Design review of a minibinder against a gammaproteobacterial thioesterase

A tyrosine at one end of an exposed strand is the landmark of this site, beside a glycine-rich helix. The target is a thioesterase superfamily protein from Gammaproteobacteria, and the binder is a 72-residue minibinder.

Target sequence: MMSDAAMSWEAVLKVCHEKGDFQPFIEKIPYARLLGIQVVRMGEEILFKLPAKESNIGNPTLPAIHGGVLGGFVEHAAIVHVMMLREHASFPRIIDLSIDYLSAGHFRDTYAECRILRLGRRIANVSVDAWQTSRARPIATARAHMLLE

Starting binder sequence: DEDEDGDYVSVTLTFPNGETRTLYISPRVVEKVFDWAVNYSIRRLDLRYVPADPDLPPLSEEEVEEILKKFQ

Structure prediction before any mutation:
């Protein structure tokens, strides 16, 4: 074993693909680990969860999730989702990212669903909807293009 | 890997009144952009990695804050 060093993210991802559990990979991404991002896989459906916790609040007197946290969440959900679908992966590099902030996030769990619009060898295009209480009423939507090599 | 040395980030912020501003920043501060979006009530964020211009350095965080204060 590497005595006091963590495995590389490449090695962790390989194990995650073999076991079908990607939470260890998410935790190799420092920002995702800081936020506590979780993956929930139910059959063919993959959701991401940003748990409610006080470190993710922007203003404690108005118990709303920090918009910076929401932006980081949707970005990382898109990246992780792509990595879950690729067995031979370099880490994706964002080419562009667009986010529409549709309403304020409250202090409660936030969920994200990603849709792969295109997944080629070199380019991915992903959309993300983030919501809290109703999947039909997202609090933010995003689109990203990523360079995969 | 060499193309990363030459990248900056073009960020277009759409404010509640529909006005936009485009800022040219370092990739190192991209996560700060998300904080700015909340702090200044941004409705839409568009960012894109672009080639660096050695004759036009990216805005500092302080310079961005000064620009954004005009929209509070």
């Amino acid at each position: 074993m590497m005595s006091d060093a963590a495995m590389s993210w490449e090695a962790v991802l390989k194990v995650c693909h073999e076991k079908g559990d990607f939470q260890p990979f998410i935790e190799k991404i420092p920002y995702a680990r800081l936020l506590g991002i979780q993956v929930v896989r139910m059959g063919e459906e993959i959701l991401f969860k940003l748990p409610a916790k006080e470190s993710n609040i922007g203003n404690p007197t108005l118990p709303a999730i920090h918009g910076g946290v929401l932006g980081g969440f949707v970005e990382h959900a898109a990246i992780v989702h792509v990595m879950m679908l690729r067995e031979h992966a370099s880490f994706p590099r964002i080419i562009d990212l667009s986010i529409d902030y549709l309403s304020a996030g409250h202090f409660r769990d936030t969920y994200a669903e990603c849709r792969i619009l295109r997944l080629g060898r070199r380019i991915a295009n992903v959309s993300v909807d983030a919501w809290q209480t109703s999947r039909a009423r997202p609090i933010a939507t995003a689109r990203a293009h990523m360079l995969l090599e | 890997d060499e193309d990363e040395d030459g990248d900056y980030v073009s960020v277009t912020l759409t404010f509640p009144n529909g006005e936009t501003r485009t800022l040219y920043i370092s990739p190192r501060v991209v996560e700060k952009v998300f904080d700015w979006a909340v702090n200044y009530s941004i409705r839409r964020l568009d960012l894109r990695y672009v080639p660096a211009d050695p004759d036009l350095p990216p805005l500092s965080e302080e310079e961005v804050e000064e620009i954004l204060k005009k929209f509070q």

All structures and binding outcomes here are computed predictions, not measurements.

At the start, the binder's third strand pairs with the target's strand, with backbone hydrogen bonds from binder Arg43, Leu45, Leu47 and Tyr49 to target Tyr101, Ile99, Leu97 and Ile95, respectively. Binder Arg44 forms a salt bridge with target Asp100, and the binder's first helix lays Phe34 against the target's glycines.

The first candidate carries Phe34→Leu, Arg44→Asp and Leu47→Arg, and its predicted binding drops sharply from that of the starting design. No reliable bound arrangement emerges. Aspartate would face its own charge at target Asp100, arginine would bring a charge to the nonpolar target Leu97, and leucine would reshape the helix contact. Any of these could contribute.

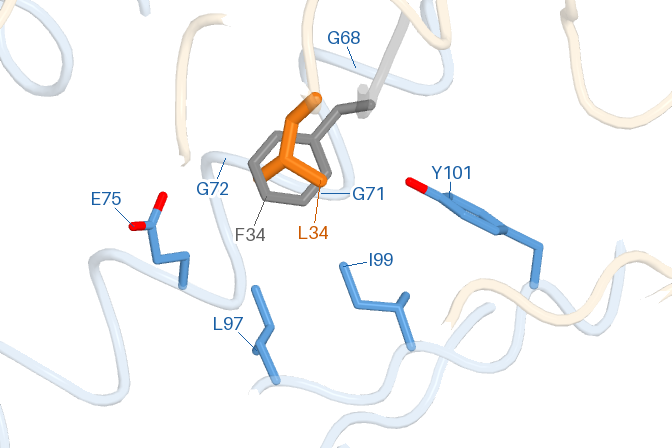
Phe34→Leu near target Gly68, Gly71 and Ile99, with the old side chain gray, the new one orange and target residues blue. These views use one predicted model apiece and draw its polar contacts as dashes; only those that persist from model to model count as bonds in the text.

Phe34→Gln with Leu68→Ile yields a binder predicted to be tighter, which becomes the current lead. The phenylalanine reached across target Gly68, Gly71, Gly72, Leu97 and Ile99, whereas glutamine rests on Gly67 and Gly68. Glycines leave backbone exposed, which may suit a slim, polar side chain. Binder Asp7 gains a salt bridge to target Arg93, and binder Glu31 gains a hydrogen bond to target Tyr31. Binder position 68 stays clear of the target, so glutamine is the likelier cause, though it is not tested alone.

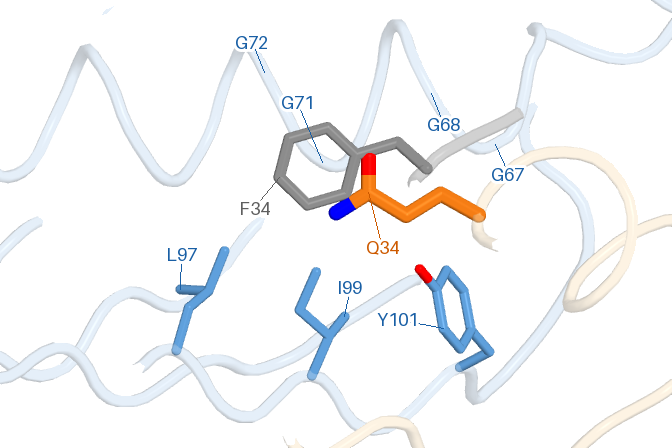
Phe34→Gln beside target Gly67, Gly68, Gly71 and Gly72.

For Glu4→Asp, Arg44→Lys and Leu47→Arg, binding is expected to fall steeply. The binder cannot be placed with confidence. Its loop residue Glu4 had no lasting contact, and lysine keeps the charge that faces target Asp100. Suspicion therefore falls on arginine beside target Leu97, a feature shared with the first candidate.

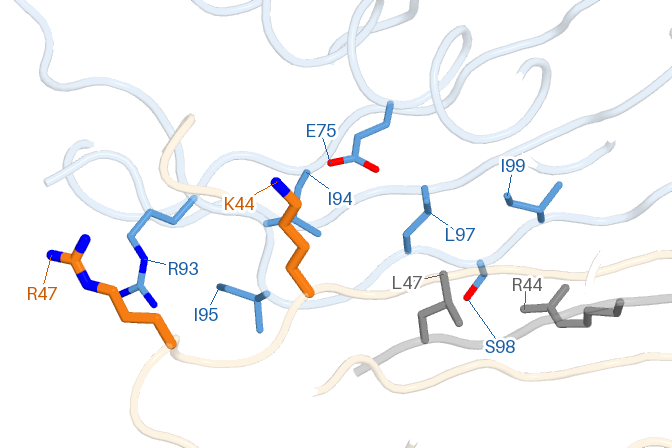
Arg44→Lys and Leu47→Arg, overlaid on the earlier design's pose, near target Glu75, Leu97 and Ile99.

Put simply, Leu45→Val leaves the modelled binder sticking to the target about as before. Both residues make the backbone hydrogen bond to target Ile99 and lean against target Tyr101, so the shorter side chain appears to do the same job here. The current lead keeps leucine.

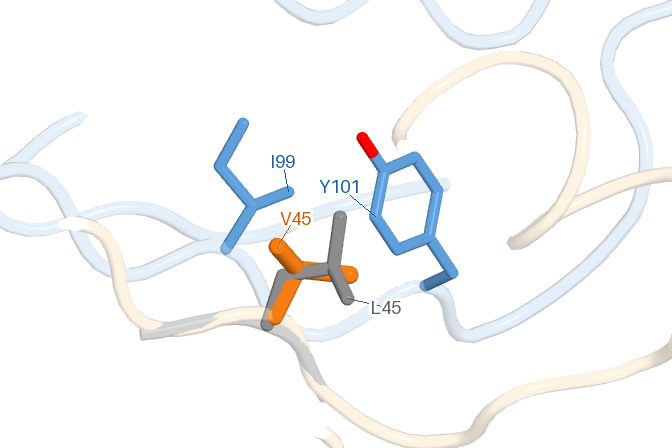
Leu45→Val with target Ile99 and Tyr101.

After Arg43→Lys, the binder is predicted to hold on about as tightly as the current lead does. This position bonds to target Tyr101 through its backbone, and lysine preserves that bond along with a long, positive side chain. The substitution is not adopted.

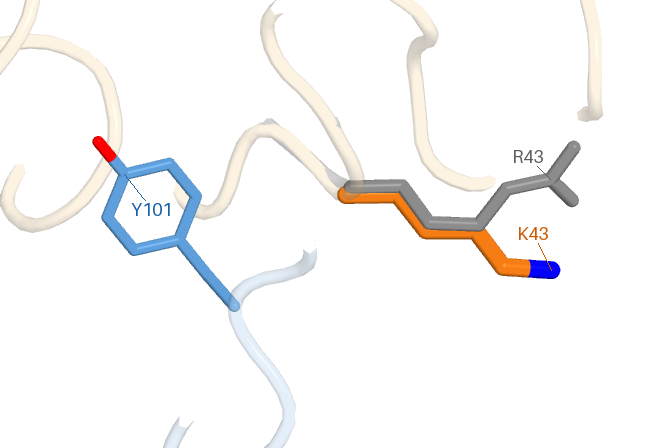
Arg43→Lys next to target Tyr101.

If the binder takes on Glu31→Asp, Val38→Ile and Leu45→Arg, its computed engagement is severely impaired. With no dependable complex to inspect, only the old contacts offer clues. Aspartate may fall short of target Tyr31, isoleucine may crowd target Gly67 and Tyr101, and arginine puts a charge where leucine lay against that same Tyr101. Their effects cannot be separated.

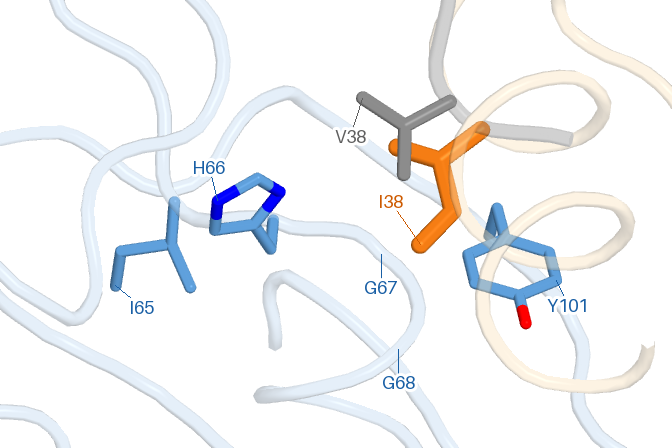
Val38→Ile, superimposed on the earlier design's pose, near target His66, Gly67 and Tyr101.

Given Ser10→Leu, Asn39→Glu and Asp46→His, predicted binding rises, and all three pass into the current lead. Binder positions 10 and 39 have no persistent target contact before or after. Binder Asp46 made a hydrogen bond to target Ser98, while histidine lies against both Ser98 and Asp96. Removing a negative charge near target Asp96 plausibly helps, although the other substitutions may share the credit.

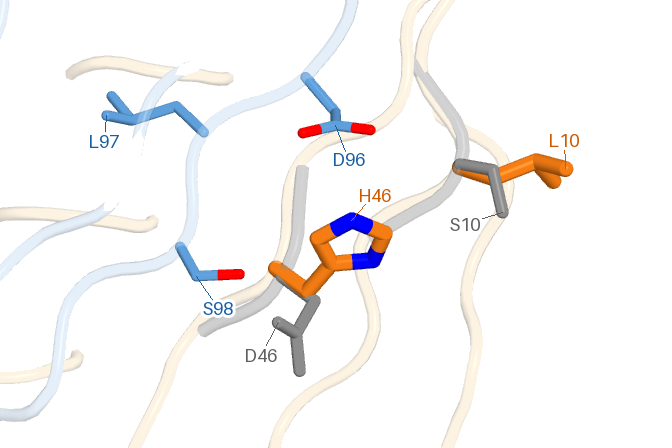
Asp46→His and Ser10→Leu, with target Asp96, Leu97 and Ser98.

Glu31→Gly with Arg43→Lys yields a binder modelled as equivalent to the current lead, which stays. By this stage binder Glu31 only grazes target Tyr31 and Gly68, and glycine still grazes Gly68, so there seems little to lose. Lysine again keeps the backbone bond to target Tyr101.

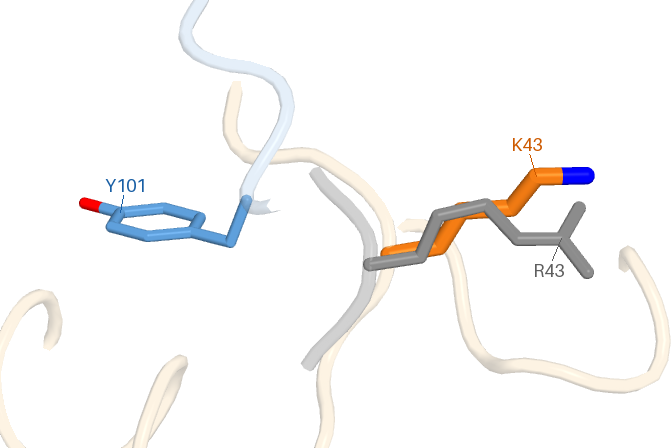
Arg43→Lys alongside target Tyr101.

For Leu45→Ala and His46→Asn, binding is expected to hold, and neither is carried forward. Alanine keeps the backbone bond to target Ile99 but no longer reaches Tyr101. Asparagine still touches target Ser98 and forms a hydrogen bond to Asp96, consistent with a neutral polar residue suiting this spot. A gain at one position could, however, be masking a loss at the other.

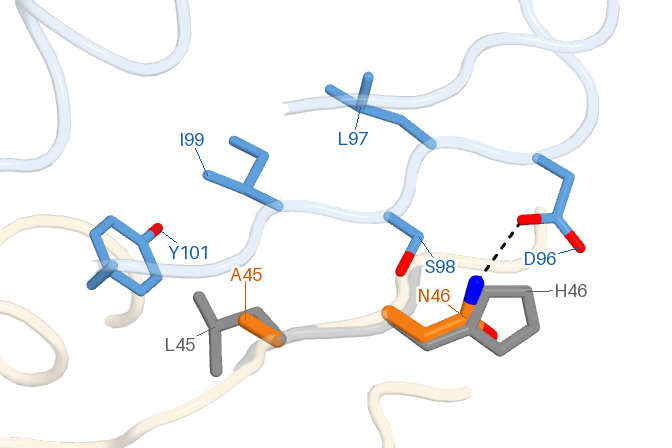
Leu45→Ala and His46→Asn opposite target Asp96, Ser98, Ile99 and Tyr101.

Together, Gln34→Phe, Ile42→Val and Leu45→Ala make the modelled binder stick far less tightly. Phenylalanine extends the contact from target Gly68 to Gly71 and Ile99, while alanine gives up target Tyr101 and binder His46 slips off target Asp96. Binder position 42 only brushes that tyrosine with either residue. Since alanine was tolerated in the previous candidate, the returning ring is a reasonable suspect despite its broader contact.

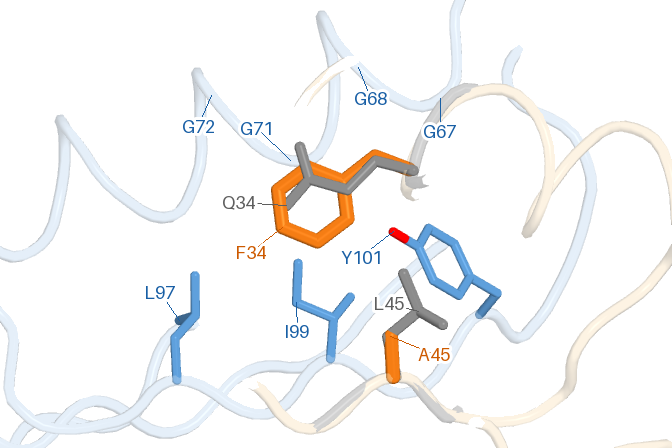
Gln34→Phe and Leu45→Ala near target Gly68, Gly71, Ile99 and Tyr101.

After Glu31→Lys and Ile42→Asn, the predicted hold is much looser than the current lead's. Lysine, like glutamate, only skims target Tyr31 and Gly68, and asparagine adds a backbone hydrogen bond to target Tyr101. Elsewhere, binder Asp7 loses its salt bridge to target Arg93. That loss may matter, but the contacts at the substituted positions do not explain so large a drop.

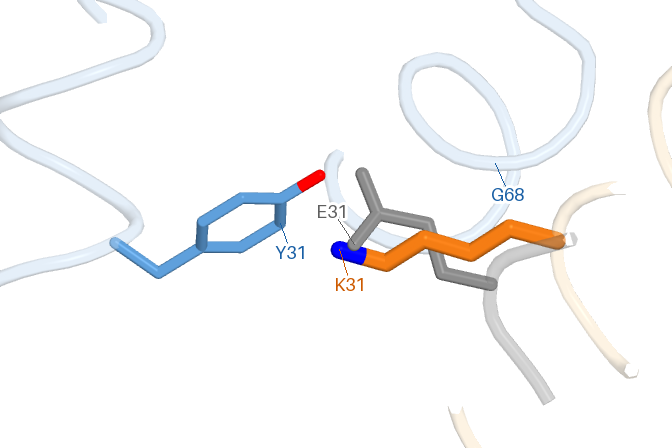
Binder Glu31→Lys beside target Tyr31 and Gly68.

If the binder takes on Glu19→Arg and Gln34→Phe, its engagement is expected to be greatly impaired. Position 19, on the binder's second strand, has no regular target contact with either charge. Phenylalanine again spreads from target Gly68 to Gly71 and Ile99, and binder Asp35 loses touch with target His66. The ring may keep the binder's helix from seating well, though an indirect effect of the charge reversal remains possible.

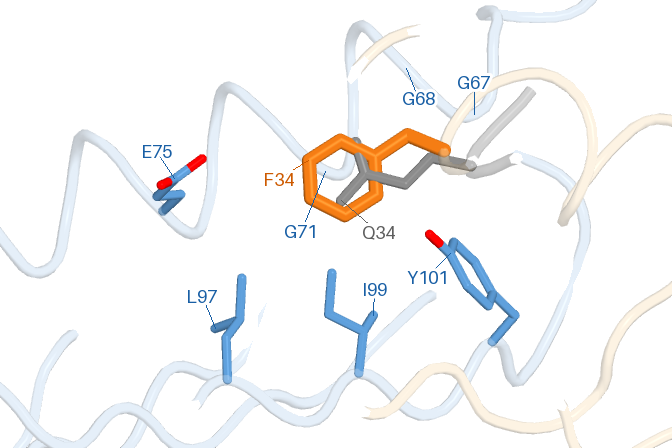
Gln34→Phe near target Gly67, Gly68, Gly71 and Ile99.

Given Arg44→Ile and Leu47→Val, computed binding drops a long way, and no trustworthy placement remains. Isoleucine cannot form the salt bridge to target Asp100, which is the simplest explanation. Valine could in principle keep the backbone bond to target Leu97, but its shorter, branched side chain may also carry a cost.

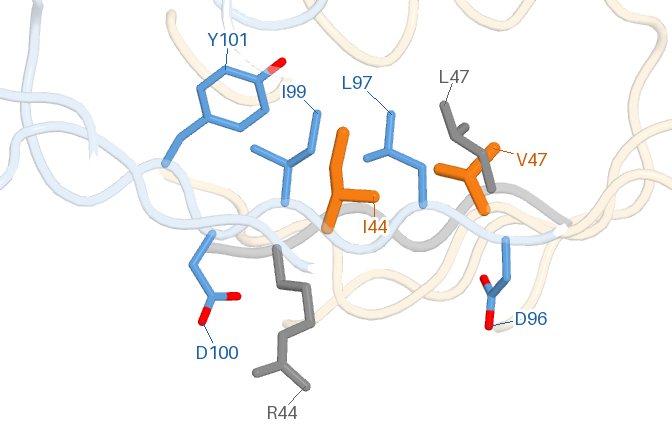
Arg44→Ile and Leu47→Val with target Leu97, Ile99 and Asp100.

Arg43→Val, applied alone, yields a binder predicted to be looser. The backbone bond to target Tyr101 survives, and binder His46 and Arg48 even gain interactions with target Asp96, so the contacts do not account for the decline. As lysine is tolerated, length or positive charge may be what this position needs.

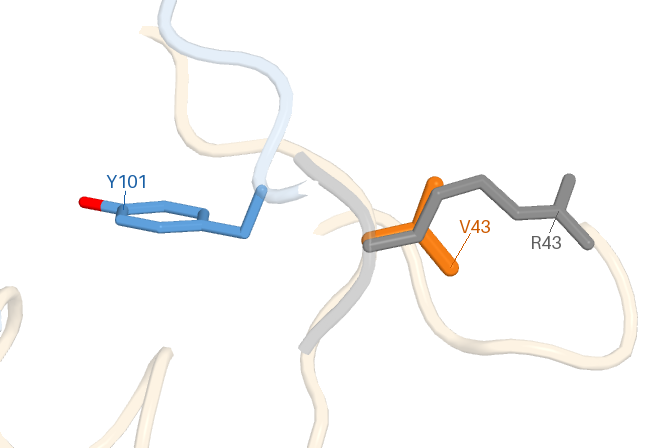
Arg43→Val next to target Tyr101.

For Asp7→Thr and Leu47→Tyr, binding is expected to fall. Tyrosine keeps the backbone bond to target Leu97, settles against that residue and reaches target Glu75 with a hydrogen bond. Threonine, however, forfeits the salt bridge to target Arg93, and binder Asp35 parts from target His66. The lost charge pair may outweigh the new contacts, or the larger ring may itself shift the binder.

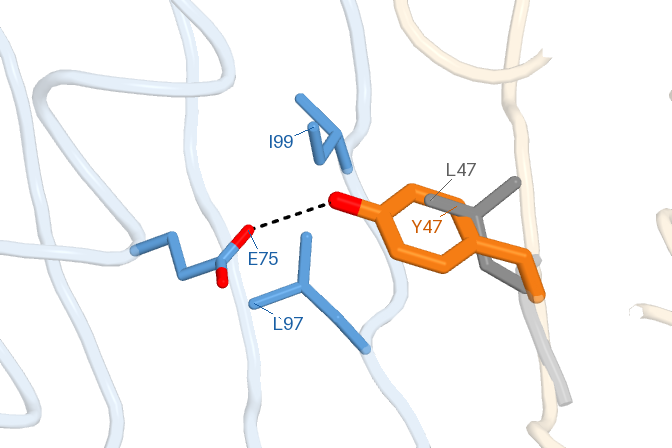
Leu47→Tyr among target Glu75, Leu97 and Ile99.

Gln34→His and Arg44→Asp make the binder stick much less tightly in the prediction. Histidine touches target Gly67 and Gly71 as well as Gly68, and forms a hydrogen bond to Tyr101. Aspartate replaces the salt bridge to target Asp100 with a like charge at close range, a probable source of repulsion. Histidine may contribute too, since binder Asp35 again loses target His66.

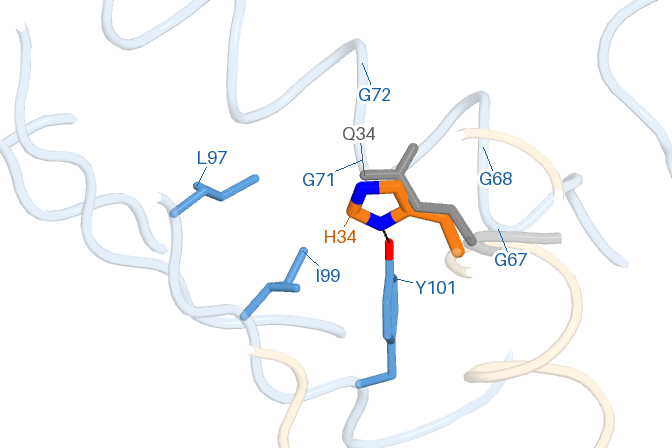
Gln34→His near target Gly67, Gly68, Gly71 and Tyr101.

After Leu45→Val, tried again on its own, the binder is predicted to hold on more tightly, and this candidate becomes the current lead. Valine retains leucine's backbone bond to target Ile99 and its contact with Tyr101, while binder Glu31 now meets target Gly68 and binder Arg48 meets target Asp96. Valine favors strand geometry and may steady the pairing. The same substitution was neutral before binder positions 10, 39 and 46 changed, so its benefit seems to depend on context.

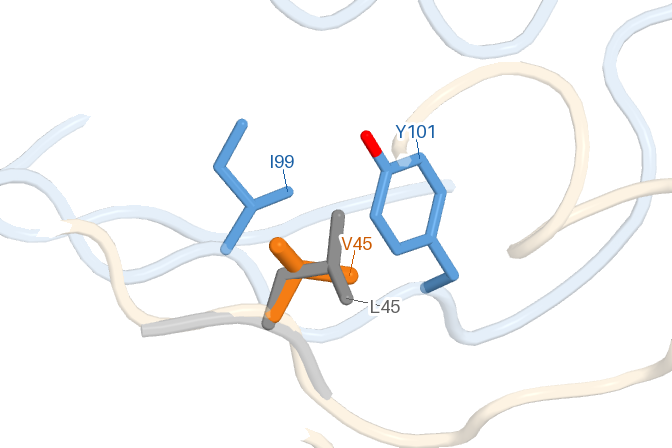
Leu45→Val opposite target Ile99 and Tyr101.

If this binder takes on Arg43→Lys, its modelled engagement is preserved. The backbone bond to target Tyr101 is once more unchanged, and the current lead keeps arginine.

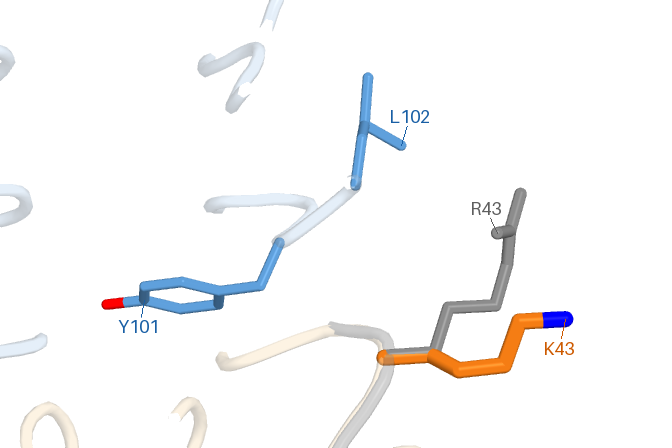
Arg43→Lys with target Tyr101 and Leu102.

The best design overall carries Ser10→Leu, Phe34→Gln, Asn39→Glu, Leu45→Val, Asp46→His and Leu68→Ile. Its predicted binding is far better than the starting design's, and its interface is modelled with confidence.

Final binder sequence: DEDEDGDYVLVTLTFPNGETRTLYISPRVVEKVQDWAVEYSIRRVHLRYVPADPDLPPLSEEEVEEIIKKFQ

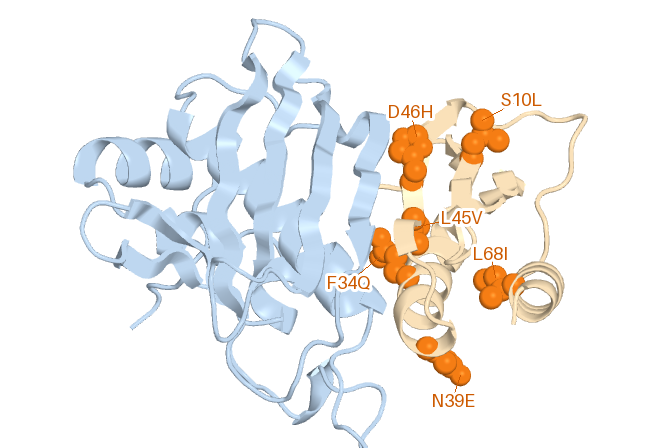
The whole final complex, with the target pale blue, the binder pale orange and side chains that differ from the start as orange spheres.

The predictions favor a binder whose strand, from position 43 to 49, pairs with the target backbone from Tyr101 to Ile95. On that binder strand they favor arginine or lysine at 43, arginine at 44 opposite target Asp100, and a modest nonpolar residue at 45, with valine best in the final context. Histidine or perhaps asparagine suits position 46, near target Asp96 and Ser98. Leucine is the safest choice at 47, although its replacements were never tested alone. Binder Arg48 and Tyr49, never varied, rest on target Asp96 and Ile94.

Away from that strand, the favored binder keeps Asp7 paired with target Arg93 and has Ala37 and Val38 against target Tyr101. Its Asp35 lies on target His66 and forms hydrogen bonds to the backbone of Gly67 and Gly68. Glutamine appears preferable at binder position 34, even though it is not a steady contact in the final complex, and position 31 tolerates glycine. Judging mostly from combined substitutions, the predictions argue against an aromatic ring at binder position 34, valine at 43, an acidic or nonpolar residue at 44, and arginine at 45 or 47.